# Mutating a minibinder against a tick Metastriate protein

The target is a 28 kDa Metastriate family member from Rhipicephalus zambeziensis.

Target sequence: MKGISLHLILYAAFYAAPPSAKGATHKLGEGVRLHAQVFYDDSFRNSSTERNDTFMRDHFNKIFASVQAYINKMQLMINISVANVTHNESLVVRDESGTDPLKIQPWKTLEKLREYAQDLNNSNDSIHYLFASREFYENETQTDDLHTNDTFCTGDASATIVHTVAFNYEFYKTATKMTLLTIGLSRPSLLTEEDKKKLQEAFRKCPKYSLKRNRREAGRRRKRGV

Starting binder: MKTPEEKARELLEAYEPELSARERERILRFLASSGSGDVAALARILQAVLDEKERRIARAKARGLPGYESEEASQRALAEFLRRLRQ

Here is the predicted structure of the unmutated complex.
Amino acid sequence: MKGISLHLILYAAFYAAPPSAKGATHKLGEGVRLHAQVFYDDSFRNSSTERNDTFMRDHFNKIFASVQAYINKMQLMINISVANVTHNESLVVRDESGTDPLKIQPWKTLEKLREYAQDLNNSNDSIHYLFASREFYENETQTDDLHTNDTFCTGDASATIVHTVAFNYEFYKTATKMTLLTIGLSRPSLLTEEDKKKLQEAFRKCPKYSLKRNRREAGRRRKRGV
Amino acid sequence: MKTPEEKARELLEAYEPELSARERERILRFLASSGSGDVAALARILQAVLDEKERRIARAKARGLPGYESEEASQRALAEFLRRLRQ
Repeated sequence: MKGISLHLILYAAFYAAPPSAKGATHKLGEGVRLHAQVFYDDSFRNSSTERNDTFMRDHFNKIFASVQAYINKMQLMINISVANVTHNESLVVRDESGTDPLKIQPWKTLEKLREYAQDLNNSNDSIHYLFASREFYENETQTDDLHTNDTFCTGDASATIVHTVAFNYEFYKTATKMTLLTIGLSRPSLLTEEDKKKLQEAFRKCPKYSLKRNRREAGRRRKRGV
Repeated sequence: MKTPEEKARELLEAYEPELSARERERILRFLASSGSGDVAALARILQAVLDEKERRIARAKARGLPGYESEEASQRALAEFLRRLRQ
């Protein structure tokens, strides 16, 4: 009996259990922005029936709006915006033998993306995403998506490579996982007290957007309702 | 009494944020194929994936490659998925 209760407690946040009102008083991540710097390769573009720049920007805007909504439900109150959406096939590192053009060398690709991102000199609250629909293989074995560690809001560029297709309805969930891991969560499904302390320290290094503007706007709405 | 398919679906929902896209796709394919009595086959496939993931993580650590921590997160989730699937 006790073992069942332990499992349920561990997964309460995953099953979208209502957040505790006491947990909401902390407002972790408030004033923090995340700028999504988005790159996609030929394989991701080819997974889409529409490929023009306007469509791709709208698509990623919808995806990252869903990512923000999910993260905010966890009581992690960051604001996510898509800063750029760029097609860039040169970021992909393929199998050196060239025998399978559908395979990506994942660690070499992540390192290439990180180095490219470092040279772009975007703000420290940027994450650089490479979206691809090619399989991630290292030495004939398929790997998971990858991300940089302990880089968010530092001088080191934050980067992640994400395997997905353009219209998979699960796409935002994969992007959410990699966002949470890249900002420093140990698990993307549970915001532990240890994670909260780690994130609070990391977020202190981030630029902040104005809370006065948000409060002034909310106050205006209340006065107009009188 | 849950069917094997209902159990796998509940476990997928429990671990989906931590599983890789390919692991989720393999589980979804099992659910769609209606191999309802063949949980053991799914478990064998996922065990092979887990074993390879362990080897990949070990190689990445030995080479000083970045990013193996996301592999470790999905490794823990997949191991727990498999443990509960086999119960």

All structures and binding effects here are computed predictions, untested by experiment.

## Round 1: E16R+E18M+E71Y

Binder Glu16 forms a salt bridge with target Lys173. Glu18 pairs with target Arg187 and hydrogen-bonds to Ser189, while Glu71 lies against target Thr143 and Asp144.

Predicted binding is reduced, and the variant cannot be placed reliably. Removing acids that face basic residues is a plausible cause, though no mutation is tested alone.

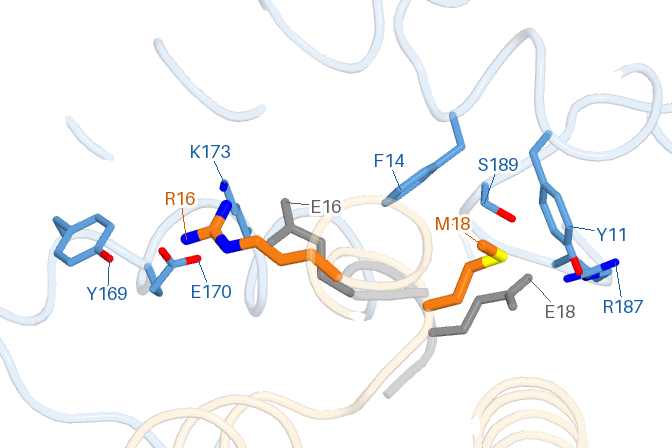
E18M and E16R, overlaid on the earlier pose near target Lys173 and Arg187, with old side chains gray, new ones orange and target residues blue. The close-ups each come from a single predicted structure, whose polar contacts are dashed; the text counts only contacts that most of the models share.

## Round 2: L19S+R56E+R76P

Binder Leu19 grazes target Lys177, while Arg56 and Arg76 hydrogen-bond to the backbones of target Gln142 and Ser186, respectively.

The set is predicted to be deleterious, leaving no dependable pose. Glu56 may be repelled by nearby target acids, and proline could disrupt the binder's fourth helix.

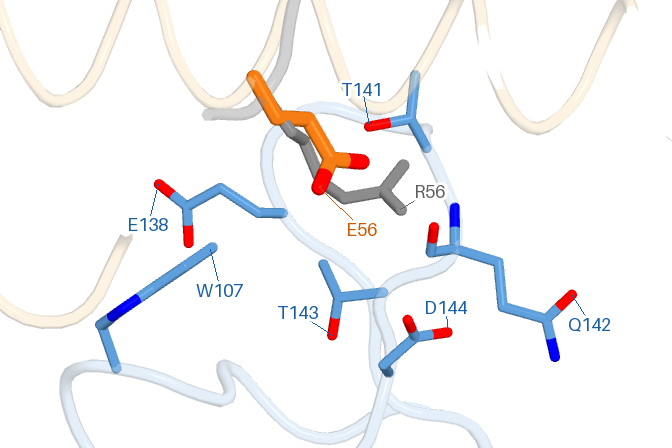
R56E, overlaid on the earlier pose near target Glu138, Gln142 and Asp144.

## Round 3: E18L

Binder Glu18, with its bonds to target Arg187 and Ser189, now changes alone.

Predicted binding is reduced, and the placement becomes uncertain. Like methionine earlier, leucine cannot make these polar side-chain contacts, suggesting that the carboxylate matters.

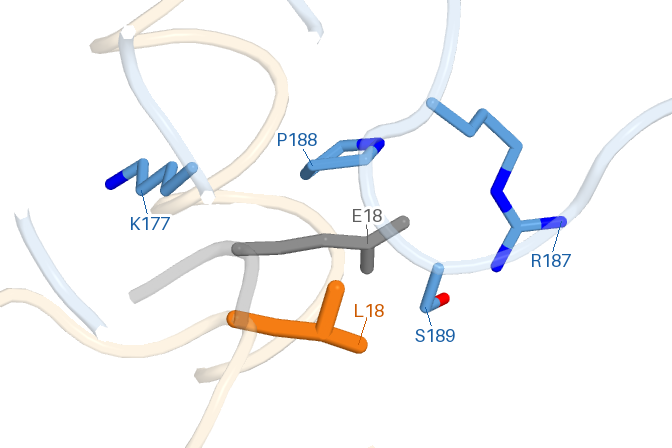
E18L beside target Arg187, Pro188 and Ser189.

## Round 4: P66R

Binder Pro66, in a loop, rests on target Trp107 and hydrogen-bonds to it through its backbone.

Predicted binding is improved, making this the best design so far. Arg66 keeps the backbone bond and reaches target Asn149, which its long, polar side chain probably suits. This apparently outweighs the loss of hydrogen bonds from binder Ser70 and Arg76.

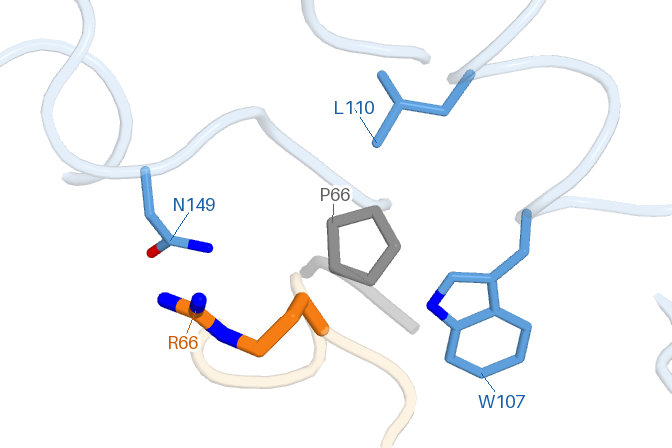
P66R near target Trp107 and Asn149.

## Round 5: R66L

Leucine replaces the binder arginine that contacts target Trp107 and Asn149.

The mutation is predicted to be strongly deleterious, with no credible pose. Arginine's advantage therefore seems to involve reach or polarity, beyond simply removing proline. Arg66 stays.

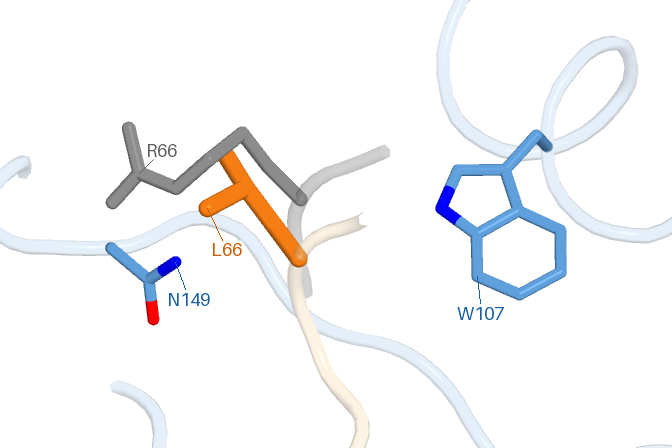
R66L near target Trp107 and Asn149.

## Round 6: R22Q+E69T+E71R

Binder Arg22 pairs with target Glu135, Glu69 leans on target His147, and Glu71 sits near the like-charged target Asp144.

Predicted binding is sharply reduced, and the model finds no convincing arrangement. A lost salt bridge or threonine's shorter reach could outweigh any relief of repulsion, but the effects cannot be separated.

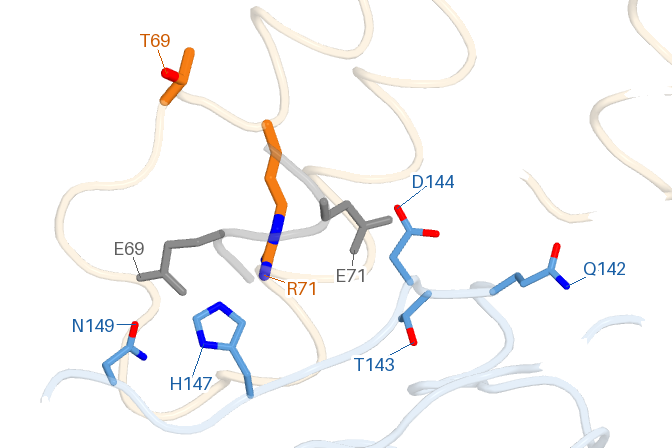
E71R and E69T, overlaid on the earlier pose near target Asp144, His147 and Asn149.

## Round 7: R56Q+L65R

Binder Arg56 lies against target Thr141 and Thr143, and Leu65 against target Trp107.

The pair is predicted to be beneficial and is carried forward. Gln56 keeps both threonine contacts and hydrogen-bonds to the backbone of target Gln142. Arg65 still covers Trp107 and adds a salt bridge to target Glu138, although binder Arg66 loses its backbone bond. Either mutation could account for the gain.

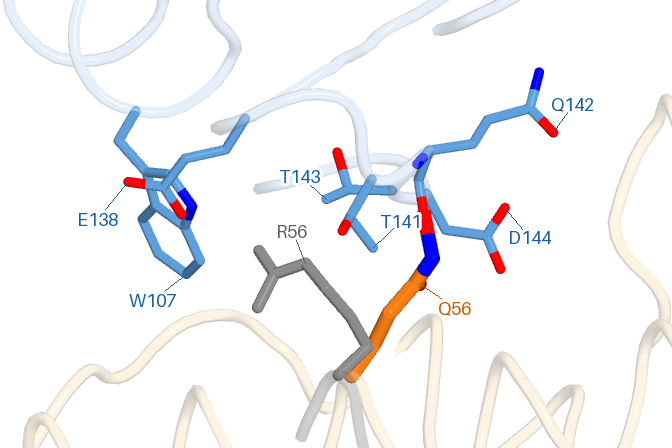
R56Q beside target Thr141, Gln142 and Thr143.

## Round 8: R65H+E80L

Binder Arg65 spans target Trp107 and Glu138, while Glu80 has no stable contact.

Predicted binding is reduced. His65 touches both partners and hydrogen-bonds to Trp107, but forms no salt bridge, and binder Lys53 loses its own with target Asp144. Weaker charge pairing may be responsible, though Leu80 could contribute indirectly.

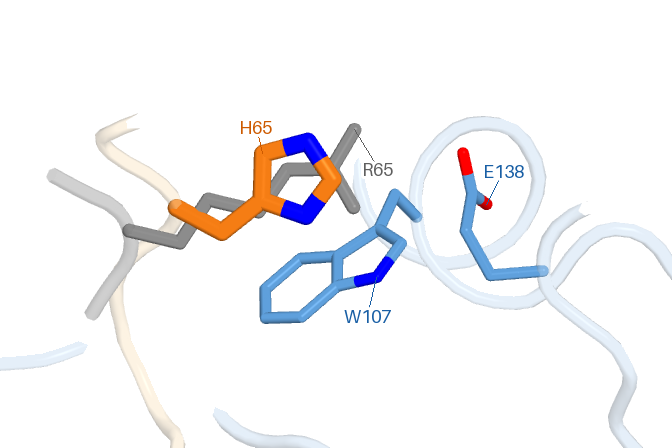
R65H with target Trp107 and Glu138.

## Round 9: E25V+R65K+S74I

Binder Glu25 rests on target Val165, Arg65 pairs with target Glu138, and Ser74 brushes target Asp144 and Lys177.

The combination is predicted to be neutral and is not kept. The binder shifts, with Val25 still on Val165 and Ile74 meeting target Pro188. Lys65 retains target Trp107 without the salt bridge, a loss that new contacts may offset.

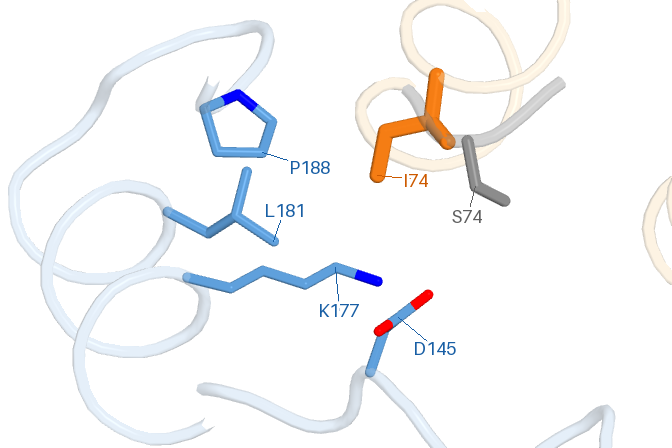
S74I near target Leu181 and Pro188, with the old binder overlaid on the new pose.

## Round 10: S20Y

Binder Ser20, in a loop, only skims target Asp144 and Lys177.

Predicted binding is greatly reduced, and no trustworthy pose emerges. An aromatic ring probably does not fit here; a residue with little contact need not have room to grow.

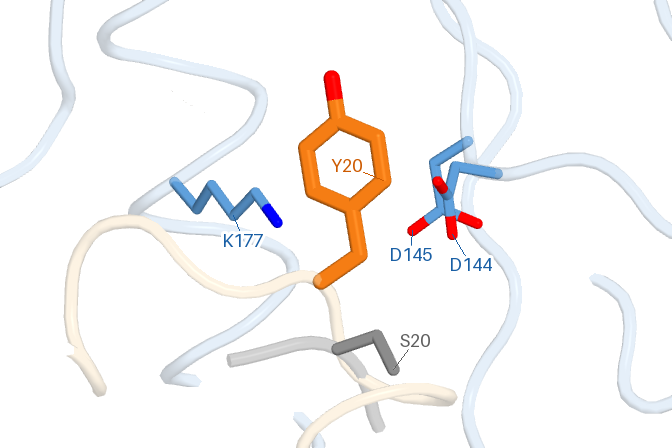
S20Y near target Asp144, Asp145 and Lys177.

## Round 11: V39L+A73V

Binder Val39 makes no lasting target contact, and Ala73 touches target Pro188.

Predicted binding is improved, and both mutations join the best design so far. Val73 reaches target Lys177 and Leu181 as well as Pro188, while Leu39 stays off the interface. Better filling of this largely nonpolar patch is a likely explanation, although Leu39 might help within the binder.

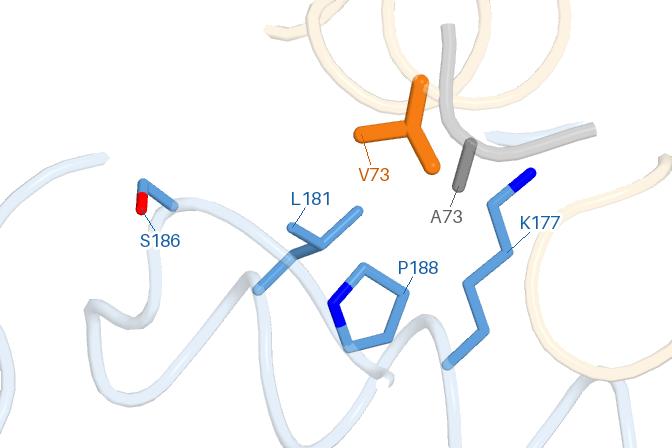
A73V among target Lys177, Leu181 and Pro188.

## Round 12: L19Y+S70M

Binder Leu19 is in faint contact with target Lys177. Ser70 hydrogen-bonds to target Asp145 and Lys177 and sits against Met178.

The pair is predicted to be highly deleterious, and the pose is unresolved. Both replacements are larger, so crowding near Lys177 is plausible; methionine also lacks serine's hydroxyl.

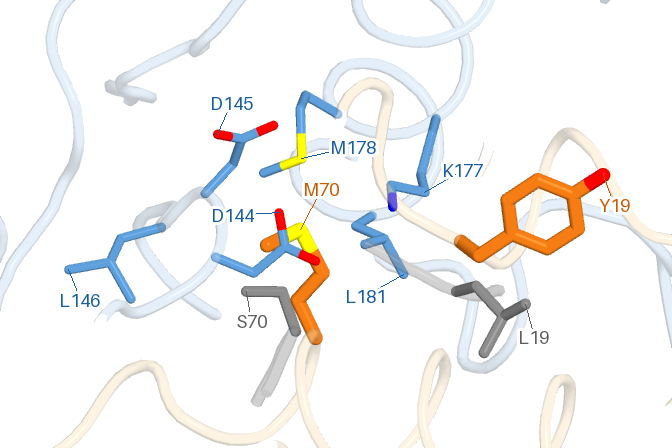
S70M and L19Y near target Asp145, Lys177 and Met178.

## Round 13: E25F+R76E

Binder Glu25 contacts target Val165, and Arg76 lightly touches target Ser186 and Arg187.

Predicted binding is essentially unchanged, so neither mutation is adopted here. Phe25 lies on Val165, and Glu76 forms a salt bridge with Arg187. Both look chemically suitable, but binder Ala21 and Arg59 lose packing, perhaps cancelling the benefit.

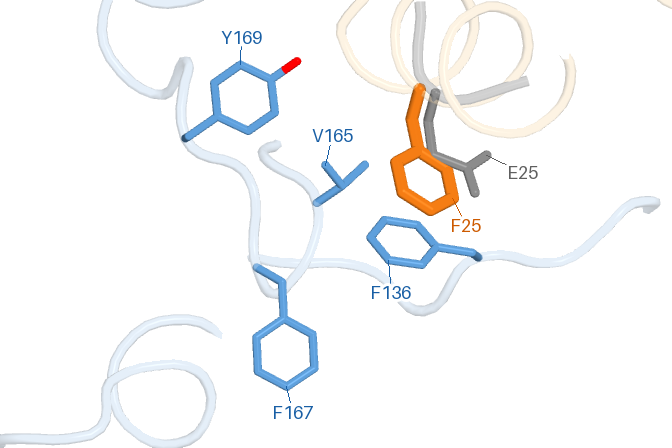
E25F near target Val165, Phe167 and Tyr169.

## Round 14: R9E+L19I+E71R

Binder Arg9 has no persistent contact, Leu19 grazes target Lys177, and Glu71 hydrogen-bonds to target Thr143.

Predicted binding is markedly reduced. Yet Arg71 keeps that bond, pairs with target Glu138 and touches Trp107 and Asp144. Glu9 and Ile19 make no stable contacts, while binder Glu18 and Arg24 lose hydrogen bonds to target Lys177 and Thr174. Local gains may come at the expense of the wider fit.

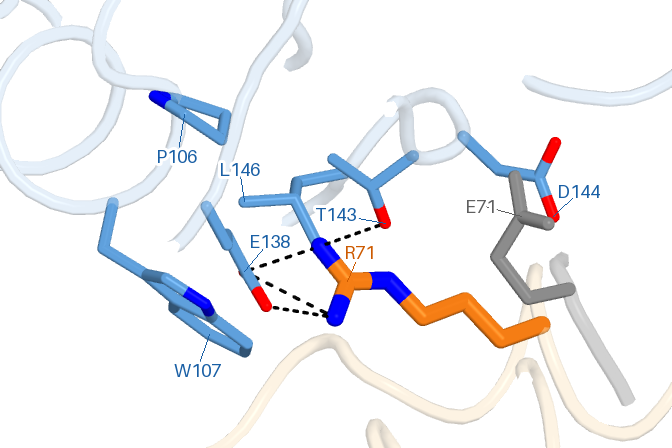
E71R among target Trp107, Glu138, Thr143 and Asp144.

## Round 15: E5A+A21P

Binder Glu5 has no regular target partner, and Ala21, early in the second helix, touches target Val165.

These mutations are predicted to be strongly deleterious. Ala5 remains off the interface, Pro21 adds target Thr174, and binder Arg59 leaves target Thr141. Those modest changes do not explain so large a decline.

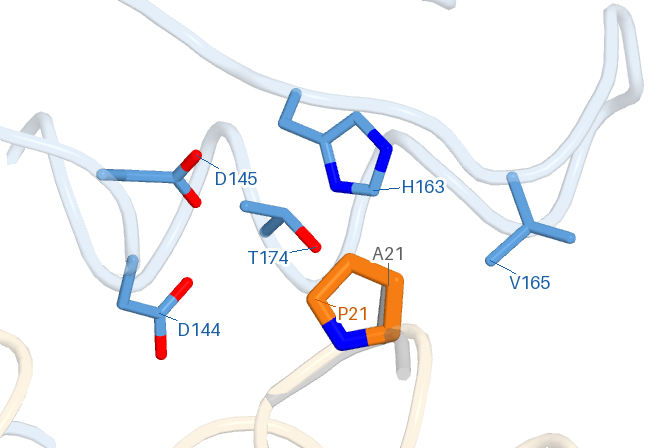
A21P near target Val165 and Thr174.

## Round 16: E25F+E71S+R76E

Binder Glu25 on target Val165 and Arg76 near target Arg187 change as in round 13. This time Glu71, bonded to target Thr143, also becomes serine.

Predicted binding is greatly improved, and all three are kept. Phe25 and Glu76 find the same partners as before, while Ser71 scarcely reaches target Asp144. Binder Arg22 regains its salt bridge with target Glu135, and Tyr68 settles on target Trp107.

Comparison with round 13 credits E71S, at least alongside these two mutations. A small, neutral residue probably relieves crowding or repulsion beside Asp144. That fits the setbacks with bulky tyrosine and arginine here, though both came with other mutations.

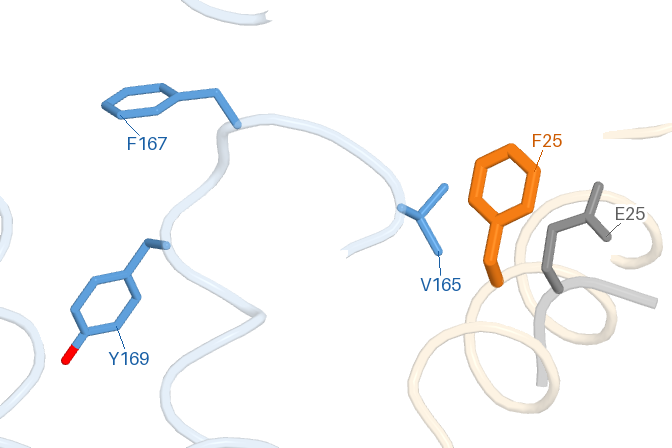
E25F beside target Val165, Phe167 and Tyr169.

## The resulting design

The best design overall carries E25F+V39L+R56Q+L65R+P66R+E71S+A73V+R76E. Its predicted binding is much improved over the start, and its interface is modeled with confidence.

Final binder: MKTPEEKARELLEAYEPELSARERFRILRFLASSGSGDLAALARILQAVLDEKERQIARAKARGRRGYESSEVSQEALAEFLRRLRQ

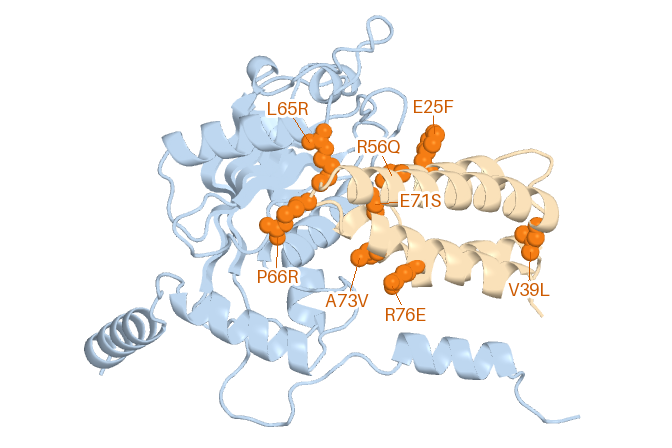
The final complex, with the target pale blue, the binder pale orange and mutated side chains as orange spheres.

## What this target wants

The predictions favor matched charges around the interface. Binder Glu16 faces target Lys173, and binder Glu18 and Glu76 face target Arg187, with the clearest evidence for Glu18. Binder Arg22, Arg24 and Lys53 pair with target Glu135, Glu170 and Asp144, respectively.

In the binder's loop, arginine is favored at 65, spanning target Trp107 and Glu138, and at 66, reaching target Asn149. Binder Gln56 suits the polar target stretch from Thr141 to Thr143. Nonpolar side chains fit at binder 73, against target Pro188, and at 25, against target Val165, although neither was tested alone.

Small polar residues are favored at binder positions 20, 70 and 71, near target Asp144 and Asp145. The predictions argue against bulk there, nonpolar replacements for Glu18, and leucine at 66. They also caution against judging a mutation by its own contacts: the step to Ser71 gives up a hydrogen bond, yet brings a large predicted gain.